A nanobody against an archaeal tRNA sulfurtransferase, substitution by substitution

The target was tRNA s(4)U8 sulfurtransferase from Euryarchaeota, possibly a single domain of it: MFWAHIKLFKSILIPFIMEQMKEFLLVTTPTARQFDGIWEVEWALEGEIFEIKKTKFKGVLLVKCKNAKKAANMLRDYETSAIHRVLPFDRYINTDMNLITVEATDVALPKIFKSDTFAVRCKKRGKANFKSQDIEREIGAKIVEATGAKVNLEDPDIKVIIQVIDKKTGISVLKREEIIRKDVLEEDADSF
The binder was a nanobody of 118 residues, which began as: EVQLVESGGGLVQPGGSLRLSCAASDYTLSDFPVGWYRQAPGKGREFVAAILTGGTTFYADSVKGRFTISRDNSKNTVYLQMNSLRAEDTAVYYCAAGGDSYGDKEYWGQGTQVTVSS

The two are predicted to dock like this:
Amino acid sequence: MFWAHIKLFKSILIPFIMEQMKEFLLVTTPTARQFDGIWEVEWALEGEIFEIKKTKFKGVLLVKCKNAKKAANMLRDYETSAIHRVLPFDRYINTDMNLITVEATDVALPKIFKSDTFAVRCKKRGKANFKSQDIEREIGAKIVEATGAKVNLEDPDIKVIIQVIDKKTGISVLKREEIIRKDVLEEDADSF
Amino acid sequence: EVQLVESGGGLVQPGGSLRLSCAASDYTLSDFPVGWYRQAPGKGREFVAAILTGGTTFYADSVKGRFTISRDNSKNTVYLQMNSLRAEDTAVYYCAAGGDSYGDKEYWGQGTQVTVSS
């Protein structure tokens, strides 16, 4: 009953609901456990409207949803075995060094104050025409100029996280306590 | 061509047991999560149990303690041991593997009927 109603709902109302889903989060898994991660996302987000996209990079998943922070917290709170990281994006944009610099700075300014420390970290997947270190330096310089905040690479109060996924880039500005890392479990069930 | 074939359904009295099997062709079940779903007449398909590639299992609350999912990789087969069966367990049981968004799975079997009746 529930699944039958969900399928009918999806086929009739999905175009309307998809217009309202504008946020993304990143979920990472071991390469070999990508499908396990998909099932765990589906369980953790039961009752939410979302779409899971496999990227061309195995173990790198995108979840499209209405509220990426809420979905990330639901995943944090759900016991999983195949998920490493859960990263809600503040922005999901075309990959371009100048655009990334502008958008990352724009997200960071209301969140990073002079008394804070921060670090910029870029993970690049694909063939973008810039080095991770260059974009980290450029964004870091812009944030220091605008806020007066200090860089602390080892233990920042706030991370500016840049995830380049080929032609698209996710940007997250997160406090230390908002960063989600999960344990990947290798325990077998009694399957023999 | 990938096929999932369920077997082991039948008629059983309340309190009885059945073991369902899901055998796959052209698809290595050990590389993917595999699960059991069921559909009673006039109702939607509901989740029953799953086994992940790492061996972790998950059960719907309604079947915890009564049903056990397991896998025999040498036979490319997943099992559902159903004990202490009740009338409300009456349904067509489907095996599913892989997945996409919205709960749709990449492959589904044709189903096997389980009827629990006195």
């Amino acid at each position: 009953m529930f699944w039958a109603h969900i399928k009918l709902f999806k086929s009739i109302l999905i175009p309307f609901i998809m217009e309202q889903m504008k946020e993304f989060l990143l979920v990472t898994t071991p390469t070999a456990r990508q499908f396990d991660g998909i099932w765990e996302v589906e369980w953790a987000l039961e009752g939410e409207i979302f779409e899971i996209k496999k990227t061309k990079f195995k173990g790198v998943l995108l979840v499209k949803c209405k509220n990426a922070k809420k979905a990330a917290n639901m995943l944090r709170d759900y016991e999983t075995s195949a998920i490493h990281r859960v990263l809600p994006f503040d922005r999901y944009i075309n990959t371009d060094m100048n655009l990334i610099t502008v958008e990352a700075t724009d997200v960071a300014l209301p969140k990073i104050f002079k008394s804070d420390t921060f670090a910029v970290r870029c993970k690049k997947r694909g063939k973008a025409n810039f080095k991770s270190q260059d974009i980290e330096r450029e964004i870091g310089a812009k944030i220091v100029e605008a806020t007066g905040a200090k860089v602390n690479l080892e233990d920042p109060d706030i991370k500016v996280i840049i995830q380049v996924i080929d032609k698209k880039t996710g940007i997250s500005v997160l406090k230390r306590e908002e960063i989600i890392r999960k344990d990947v479990l290798e325990e077998d069930a009694d399957s023999f | 061509e990938v096929q999932l074939v369920e077997s082991g359904g039948g008629l059983v009295q309340p309190g009885g047991s059945l073991r369902l099997s899901c055998a796959a062709s052209d698809y290595t079940l050990s590389d993917f999560p595999v699960g059991w779903y069921r559909q009673a007449p006039g109702k939607g398909r509901e989740f029953v149990a799953a086994i992940l590639t790492g061996g972790t299992t998950f059960y719907a609350d309604s079947v915890k303690g009564r049903f056990t999912i397991s896998r025999d990789n040498s036979k490319n087969t997943v099992y559902l041991q159903m004990n202490s069966l009740r009338a409300e367990d009456t349904a067509v049981y489907y095996c599913a593997a892989g997945g996409d968004s919205y709960g749709d799975k990449e492959y589904w079997g044709q189903g096997t009927q389980v009827t629990v009746s006195s």

Residues of both chains are numbered sequentially from the first one shown, so the nanobody numbers do not follow an antibody scheme.

The enzyme family installs 4-thiouridine at position 8 of tRNA. The nanobody was modelled against a target helix that presents F35, D36, W39, E40, E42 and W43, a face that mixes large aromatic rings with acidic side chains. Loops containing R33, S81 and E187 lay beside it. In the starting model, F32 and P33 in the binder's first binding loop (CDR1) met F35, and P33 also reached W39. In the second loop (CDR2), L52 lay against D36, E40 and W43, while T53 hydrogen-bonded to D36 through both its backbone and its side chain. A50, F58 and the framework residue F47 all touched W43. From the third loop (CDR3), K105 formed a salt bridge with the target's E42.

Every structure and every verdict on binding here was computed, and nothing was measured. Each variant was compared with the incumbent, the best design up to that point.

The first variant was L52R, in CDR2. The leucine had been in contact with the target's D36, E40 and W43. Predicted binding was far weaker, and the starting design stayed the incumbent. The model no longer placed the binder reliably, so no new contacts could be read. Arginine might have been expected to suit the two acids, but its charge was probably a poor replacement for a greasy side chain beside W43.

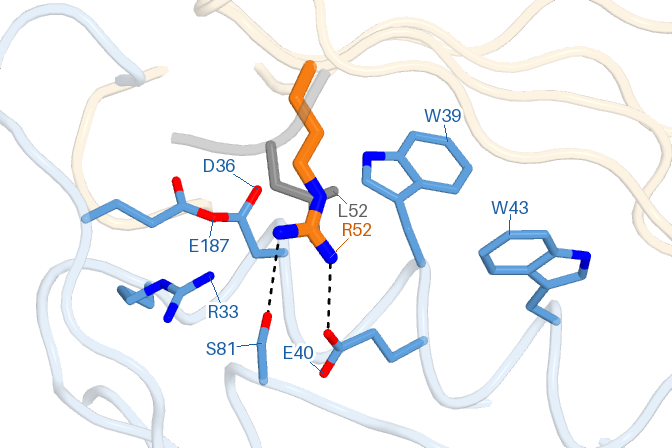
Close-up of L52R, with the old side chain gray, the new one orange and target residues including D36, W39, E40 and W43 in blue. Each close-up shows one of several predicted models, with close polar atoms joined by dashes; the discussion ignores those that don't recur across predictions.

The next variant, T56I/F58K/D100P, combined two CDR2 substitutions with one in CDR3. T56 had only grazed the target's S81 and E187, F58 lay against W43, and D100 came just within reach of I38 and E42. Predicted binding was far stronger, and all three substitutions were carried into a new incumbent. I56 now rested on S81 and L185. K58 kept its contact with W43 and added a hydrogen bond to Y78, while P100 had no lasting contact. The whole pose shifted: the binder's Y102 gained contact with K54, and R45 lost W3. The greasier I56 may have helped beside L185, but the three changes came together and the credit cannot be divided.

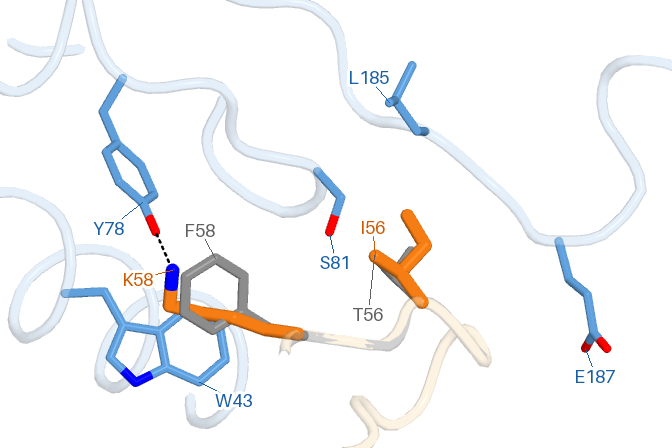
Close-up of T56I and F58K, with the target's W43, Y78, S81, L185 and E187.

L52R/Y102W was built on that incumbent. L52 still touched the target's D36, E40 and W43. In CDR3, Y102 lay along K53 and K54, and its side chain hydrogen-bonded to the backbone of K54. The modelled interface deteriorated badly, and neither substitution was kept. This time the pose was readable: R52 held all three of leucine's contacts and gained a salt bridge with E40, while W102 retained only a slight touch on K54. The salt bridge evidently did not compensate in the prediction, perhaps because arginine's charge still sat poorly against W43, though the pair does not show which substitution cost more.

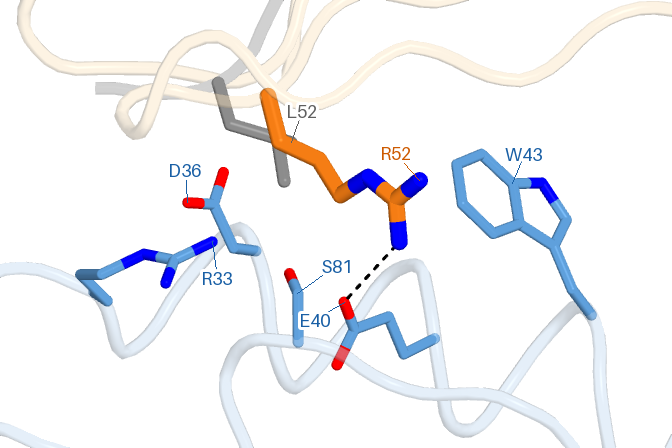
Close-up of L52R in the second background, with the target's R33, D36, E40, W43 and S81.

Y102L then changed that CDR3 position alone, replacing the tyrosine that met K53 and K54. Predicted binding was essentially unchanged, and the incumbent kept its tyrosine. L102 made only marginal contact with K54, and the hydrogen bond was gone. The contacts do not explain why losing them cost nothing; perhaps the tyrosine's interactions, at the edge of a lysine-rich strand, had contributed little.

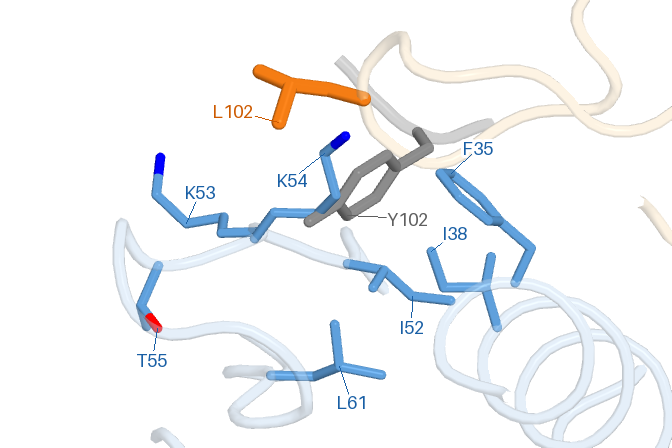
Close-up of Y102L, with target residues including F35, I38, K53, K54 and L61.

G54P altered the turn of CDR2. With no side chain, G54 had come only fleetingly near the target's R33, D36 and E187. Predicted binding was stronger, a clear gain, and P54 joined the incumbent. The proline now lay against R33 and E186. Since this was a single substitution, the improvement can be assigned to it, and the likely reason is that its ring offered surface that glycine lacked.

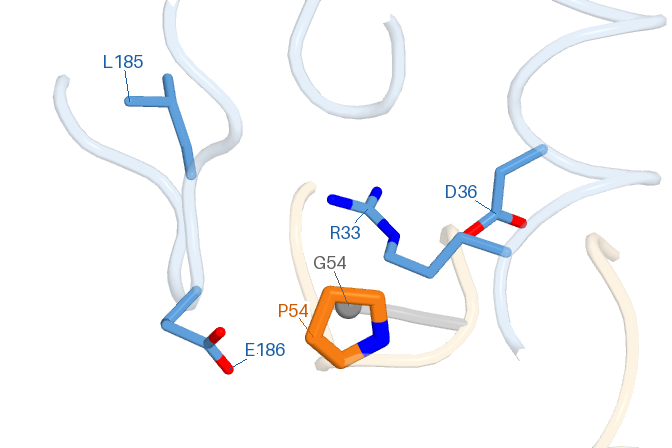
Close-up of G54P, with the target's R33, D36, L185 and E186.

E106M was a substitution near the end of CDR3, where E106 had no lasting contact with the target. Predicted binding stayed level, and the glutamate was retained. M106 did settle against W39, a sensible partner for a greasy, flexible side chain. Why this extra contact brought no predicted benefit is not evident from the model.

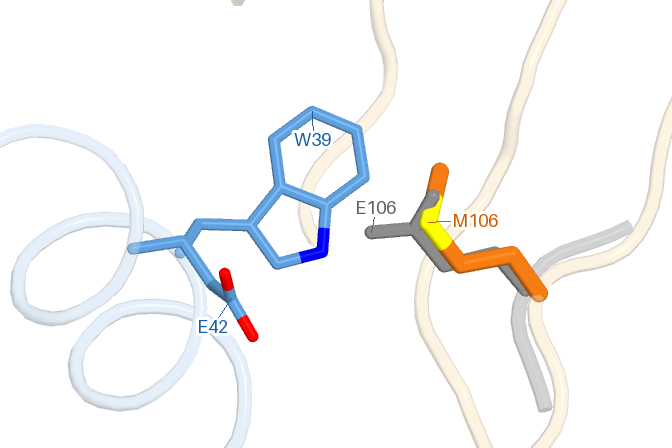
Close-up of E106M, with the target's W39 and E42.

T53D/A96I/D104W spanned two loops. T53 made its paired backbone and side-chain hydrogen bonds to the target's D36, A96 only skimmed W39, and D104 touched nothing consistently. Predicted binding was far weaker, and the incumbent stood. D53 kept the backbone hydrogen bond to D36 and added one to R33, but its negative charge now sat close to D36 and E187. I96 contributed no more than alanine had. W104 found F35 and I38, while P54 lost its hold on R33. Repulsion between the acids is a plausible cause, although three simultaneous changes leave the blame shared.

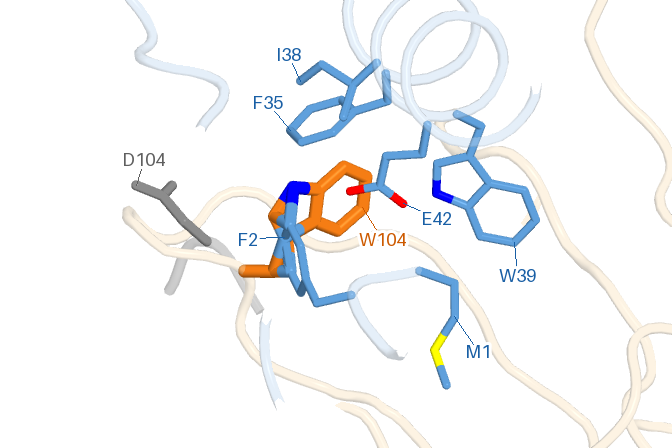
Close-up of D104W, with the old binder laid onto the new pose and target residues including F35, I38, W39 and E42.

G35Y/G98V replaced two glycines, one in CDR1 and one in CDR3, each of which had just brushed the target's W39. The prediction was much poorer, so both glycines remained. No dependable pose emerged, leaving the new contacts unknown. The large tyrosine may have needed more room than glycine's place allowed, but neither substitution was isolated here.

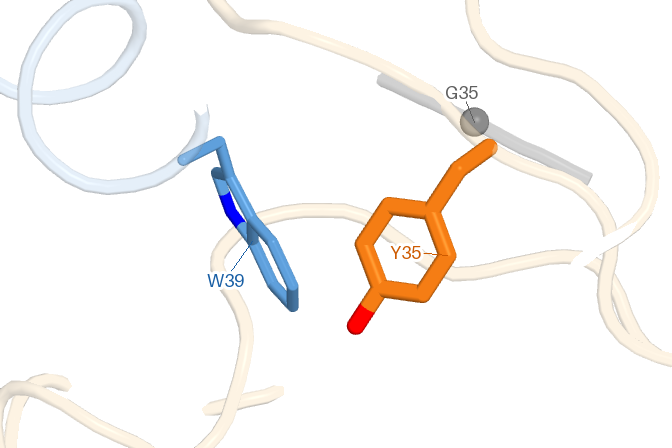
Close-up of G35Y, with the target's W39.

V34I/L52Y/T57V put one change in CDR1 and two in CDR2. V34 lay at the margin of W39, L52 was in contact with the target's D36 and W43, and T57 hovered near D188. The modelled interface was far worse, and the incumbent was unchanged. Again the binder could not be placed with confidence. Tyrosine is bulkier and more polar than leucine, which may have made it a poor fit at position 52, but the other two changes could also have contributed.

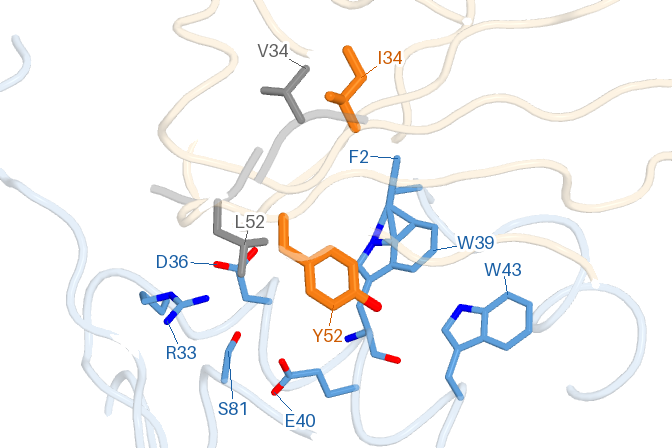
Close-up of L52Y and V34I, with target residues including D36, W39, E40 and W43.

F32Y/P33I changed two neighbors in CDR1. F32 lay against the target's F35, and P33 bridged F35 and W39. Predicted binding dropped sharply, and the original pair was kept. The model offered no trustworthy placement. Tyrosine would have brought a polar hydroxyl to a contact between two greasy rings, a possible source of trouble, but the effect of P33I cannot be separated from it.

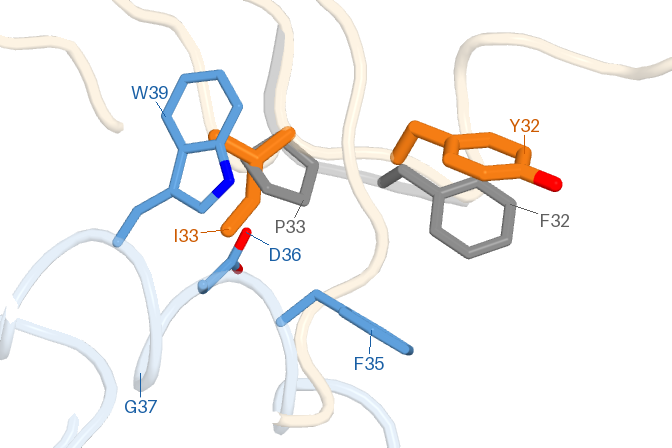
Close-up of P33I and F32Y, with the variant laid onto the earlier design's pose and the target's F35, D36, G37 and W39.

L52I/T53L/E106N brought together two CDR2 substitutions and one in CDR3. L52 met the target's D36 and W43, T53 made its backbone and side-chain hydrogen bonds to D36, and E106 lacked a settled partner. Predicted binding was again far weaker, and nothing was carried forward. The pose was too uncertain to give contacts. Leucine at position 53 could not have made threonine's side-chain hydrogen bond to D36, which may be part of the loss, but the triple change does not prove it.

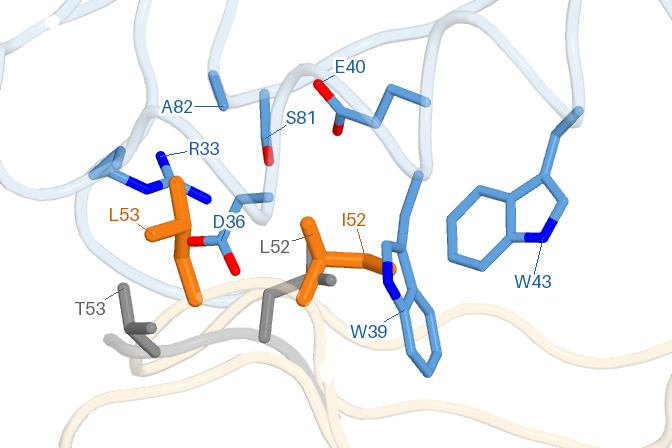
Close-up of L52I and T53L, with the variant laid onto the earlier design's pose and target residues including D36, W39, E40 and W43.

I56R tested a single position in CDR2, where I56 lay against the target's S81, L185 and D188. Predicted binding was weaker, and isoleucine stayed. R56 kept all of those contacts and formed salt bridges with E79 and D188. On contacts alone it should have done well, so they do not account for the result. One possibility is that a charged side chain was a worse match than isoleucine for greasy L185.

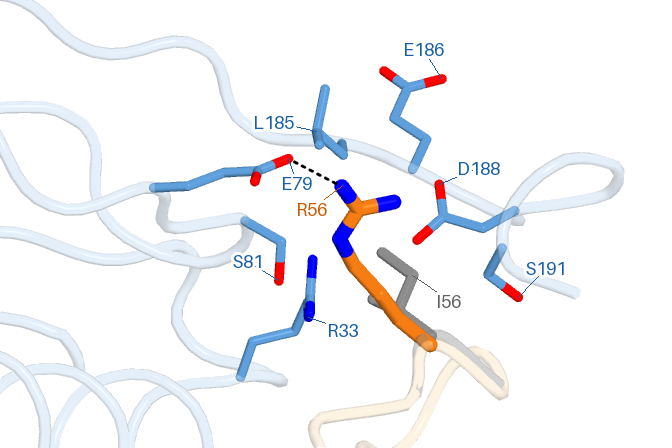
Close-up of I56R, with target residues including E79, S81, L185 and D188.

P33L/G55S/G98L touched all three binding loops. P33 was in contact with the target's F35 and W39, G55 just reached D188, and G98 skirted W39. The predicted interface deteriorated severely, and the incumbent was retained. Without a reliable pose, the contacts offer no explanation, and the loss cannot be pinned to any one of the three.

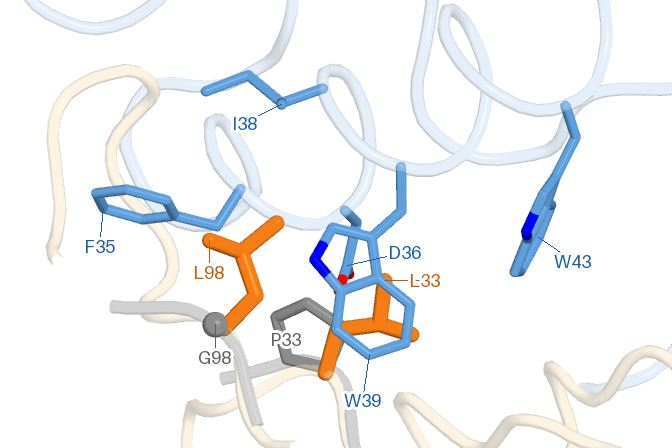
Close-up of P33L and G98L, with the variant laid onto the earlier design's pose and target residues including F35, D36, W39 and W43.

G98P/Y102V changed two CDR3 positions. G98 had made only a glancing contact with the target's W39, and Y102, since the earlier changes, no longer had a steady partner. Predicted binding was clearly stronger, and both substitutions entered the incumbent. P98 lay against F35 and W39, while V102 nestled among Q34, F35, I38, K54 and L61. The binder's S101 also gained a hydrogen bond to K54. A compact greasy valine is a natural companion for F35, I38 and L61, though the gain belongs to the pair.

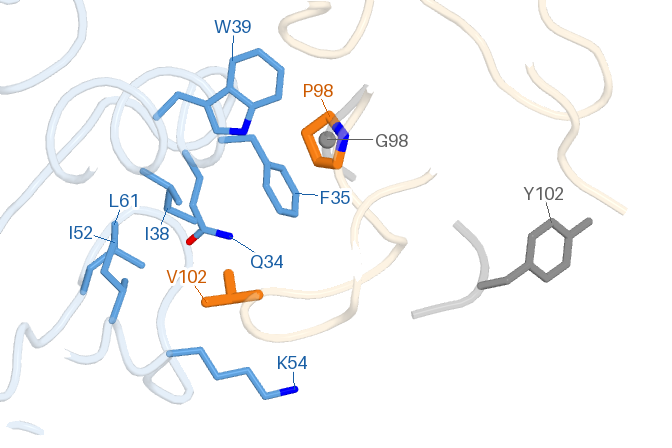
Close-up of Y102V and G98P, with the old binder laid onto the new pose and target residues including F35, I38, W39, K54 and L61.

T53D was next tried alone. T53 was still hydrogen-bonded to the target's D36 through its backbone and its side chain. Predicted binding was weaker, and the threonine stayed. D53 made backbone hydrogen bonds to R33 and D36 and lay against R33, while its neighbor P54 moved from R33 to E187. The likely drawback was a negative side chain close to the acidic D36, in place of a neutral one that could hydrogen-bond to it.

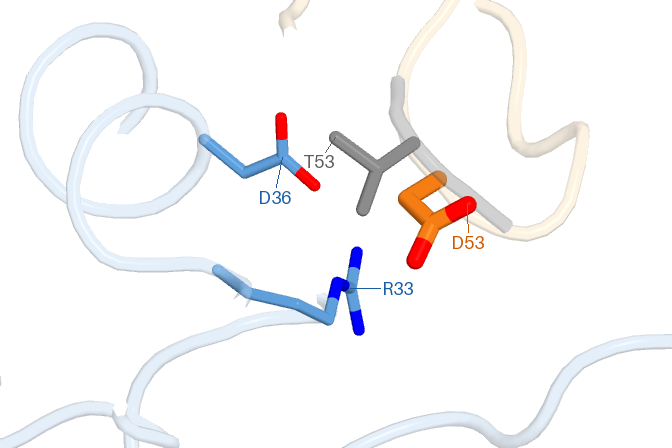
Close-up of T53D, with the target's R33 and D36.

P100S returned a polar residue to CDR3 at a position where P100 barely approached the target's F35. Predicted binding was about the same, and the proline was kept. S100 came no closer to F35, and the hydrogen bond between the binder's S101 and K54 disappeared. With so little contact at position 100 either way, a small effect is unsurprising.

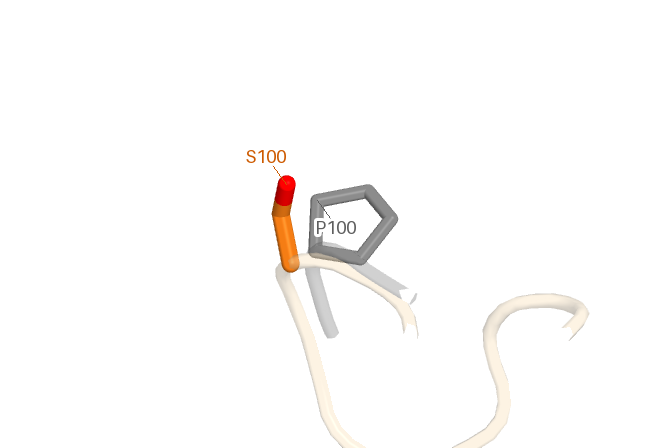
Close-up of P100S, where no target residue is close enough to be drawn.

P33L was also examined by itself. P33 now lay against the target's F35, D36 and W39. Predicted binding was weaker, so the incumbent held. L33 preserved those contacts and added W43, but its surroundings rearranged. Y37 gained W39 and a hydrogen bond to W43, and K58 gained Y78; in exchange, A50 lost W39, L52 lost E40, and E106 lost a hydrogen bond to W39. Leucine's different shape may have disturbed neighbors that proline left in place.

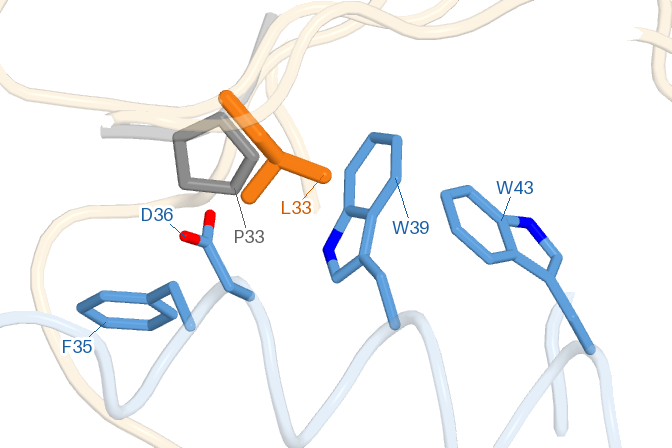
Close-up of P33L, with the target's F35, D36, W39 and W43.

The best design was therefore the one carrying T56I, F58K, D100P, G54P, G98P and Y102V, with predicted binding far stronger than that of the starting nanobody: EVQLVESGGGLVQPGGSLRLSCAASDYTLSDFPVGWYRQAPGKGREFVAAILTPGITKYADSVKGRFTISRDNSKNTVYLQMNSLRAEDTAVYYCAAPGPSVGDKEYWGQGTQVTVSS

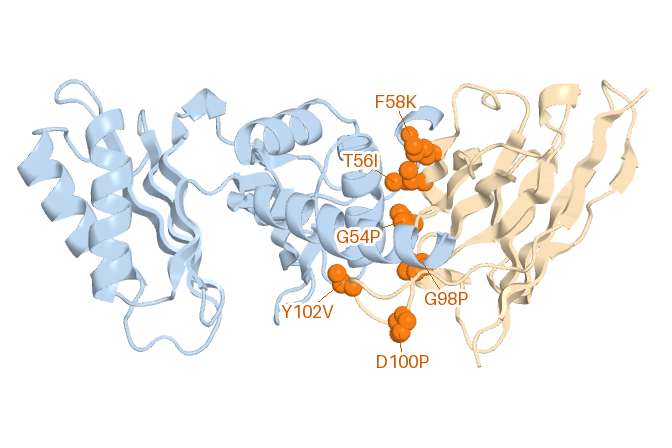
The whole final complex, with the target pale blue, the binder pale orange and the side chains that differ from the start shown as orange spheres.

For this target, the predictions favor a binder that covers the helix from Q34 to W43 with compact, mostly greasy side chains and saves its polar groups for a few specific partners. At the center, L52 faces D36, E40 and W43. Every variant that replaced it fared far worse, and arginine did so in two backgrounds even when it paired with E40, though only one of those variants changed position 52 alone. Beside it, position 53 favors a neutral side chain able to hydrogen-bond to D36. Aspartate was worse there on its own, which argues against placing an acid next to that residue.

In CDR1, F32 and P33 cover F35, with P33 also reaching D36 and W39. Leucine at position 33 was worse even alone, so proline is favored there; the case for keeping F32 rests on a paired change. In CDR2, proline at position 54 suits the surface by R33, and isoleucine at 56 is favored over arginine beside L185, despite the acids nearby. K58, which combines contact with W43 and a hydrogen bond to Y78, looks useful but was never tested apart from its partners.

In CDR3, the predictions favor proline at 98, against F35 and W39, together with valine at 102, among F35, I38, K54 and L61, but only as a pair. Positions 100 and 106 appear more tolerant, since a single substitution at each made little difference. The broader caution is that an added salt bridge or extra contact is not enough by itself: R52, R56 and L33 all gained interactions in variants that were predicted to bind less well.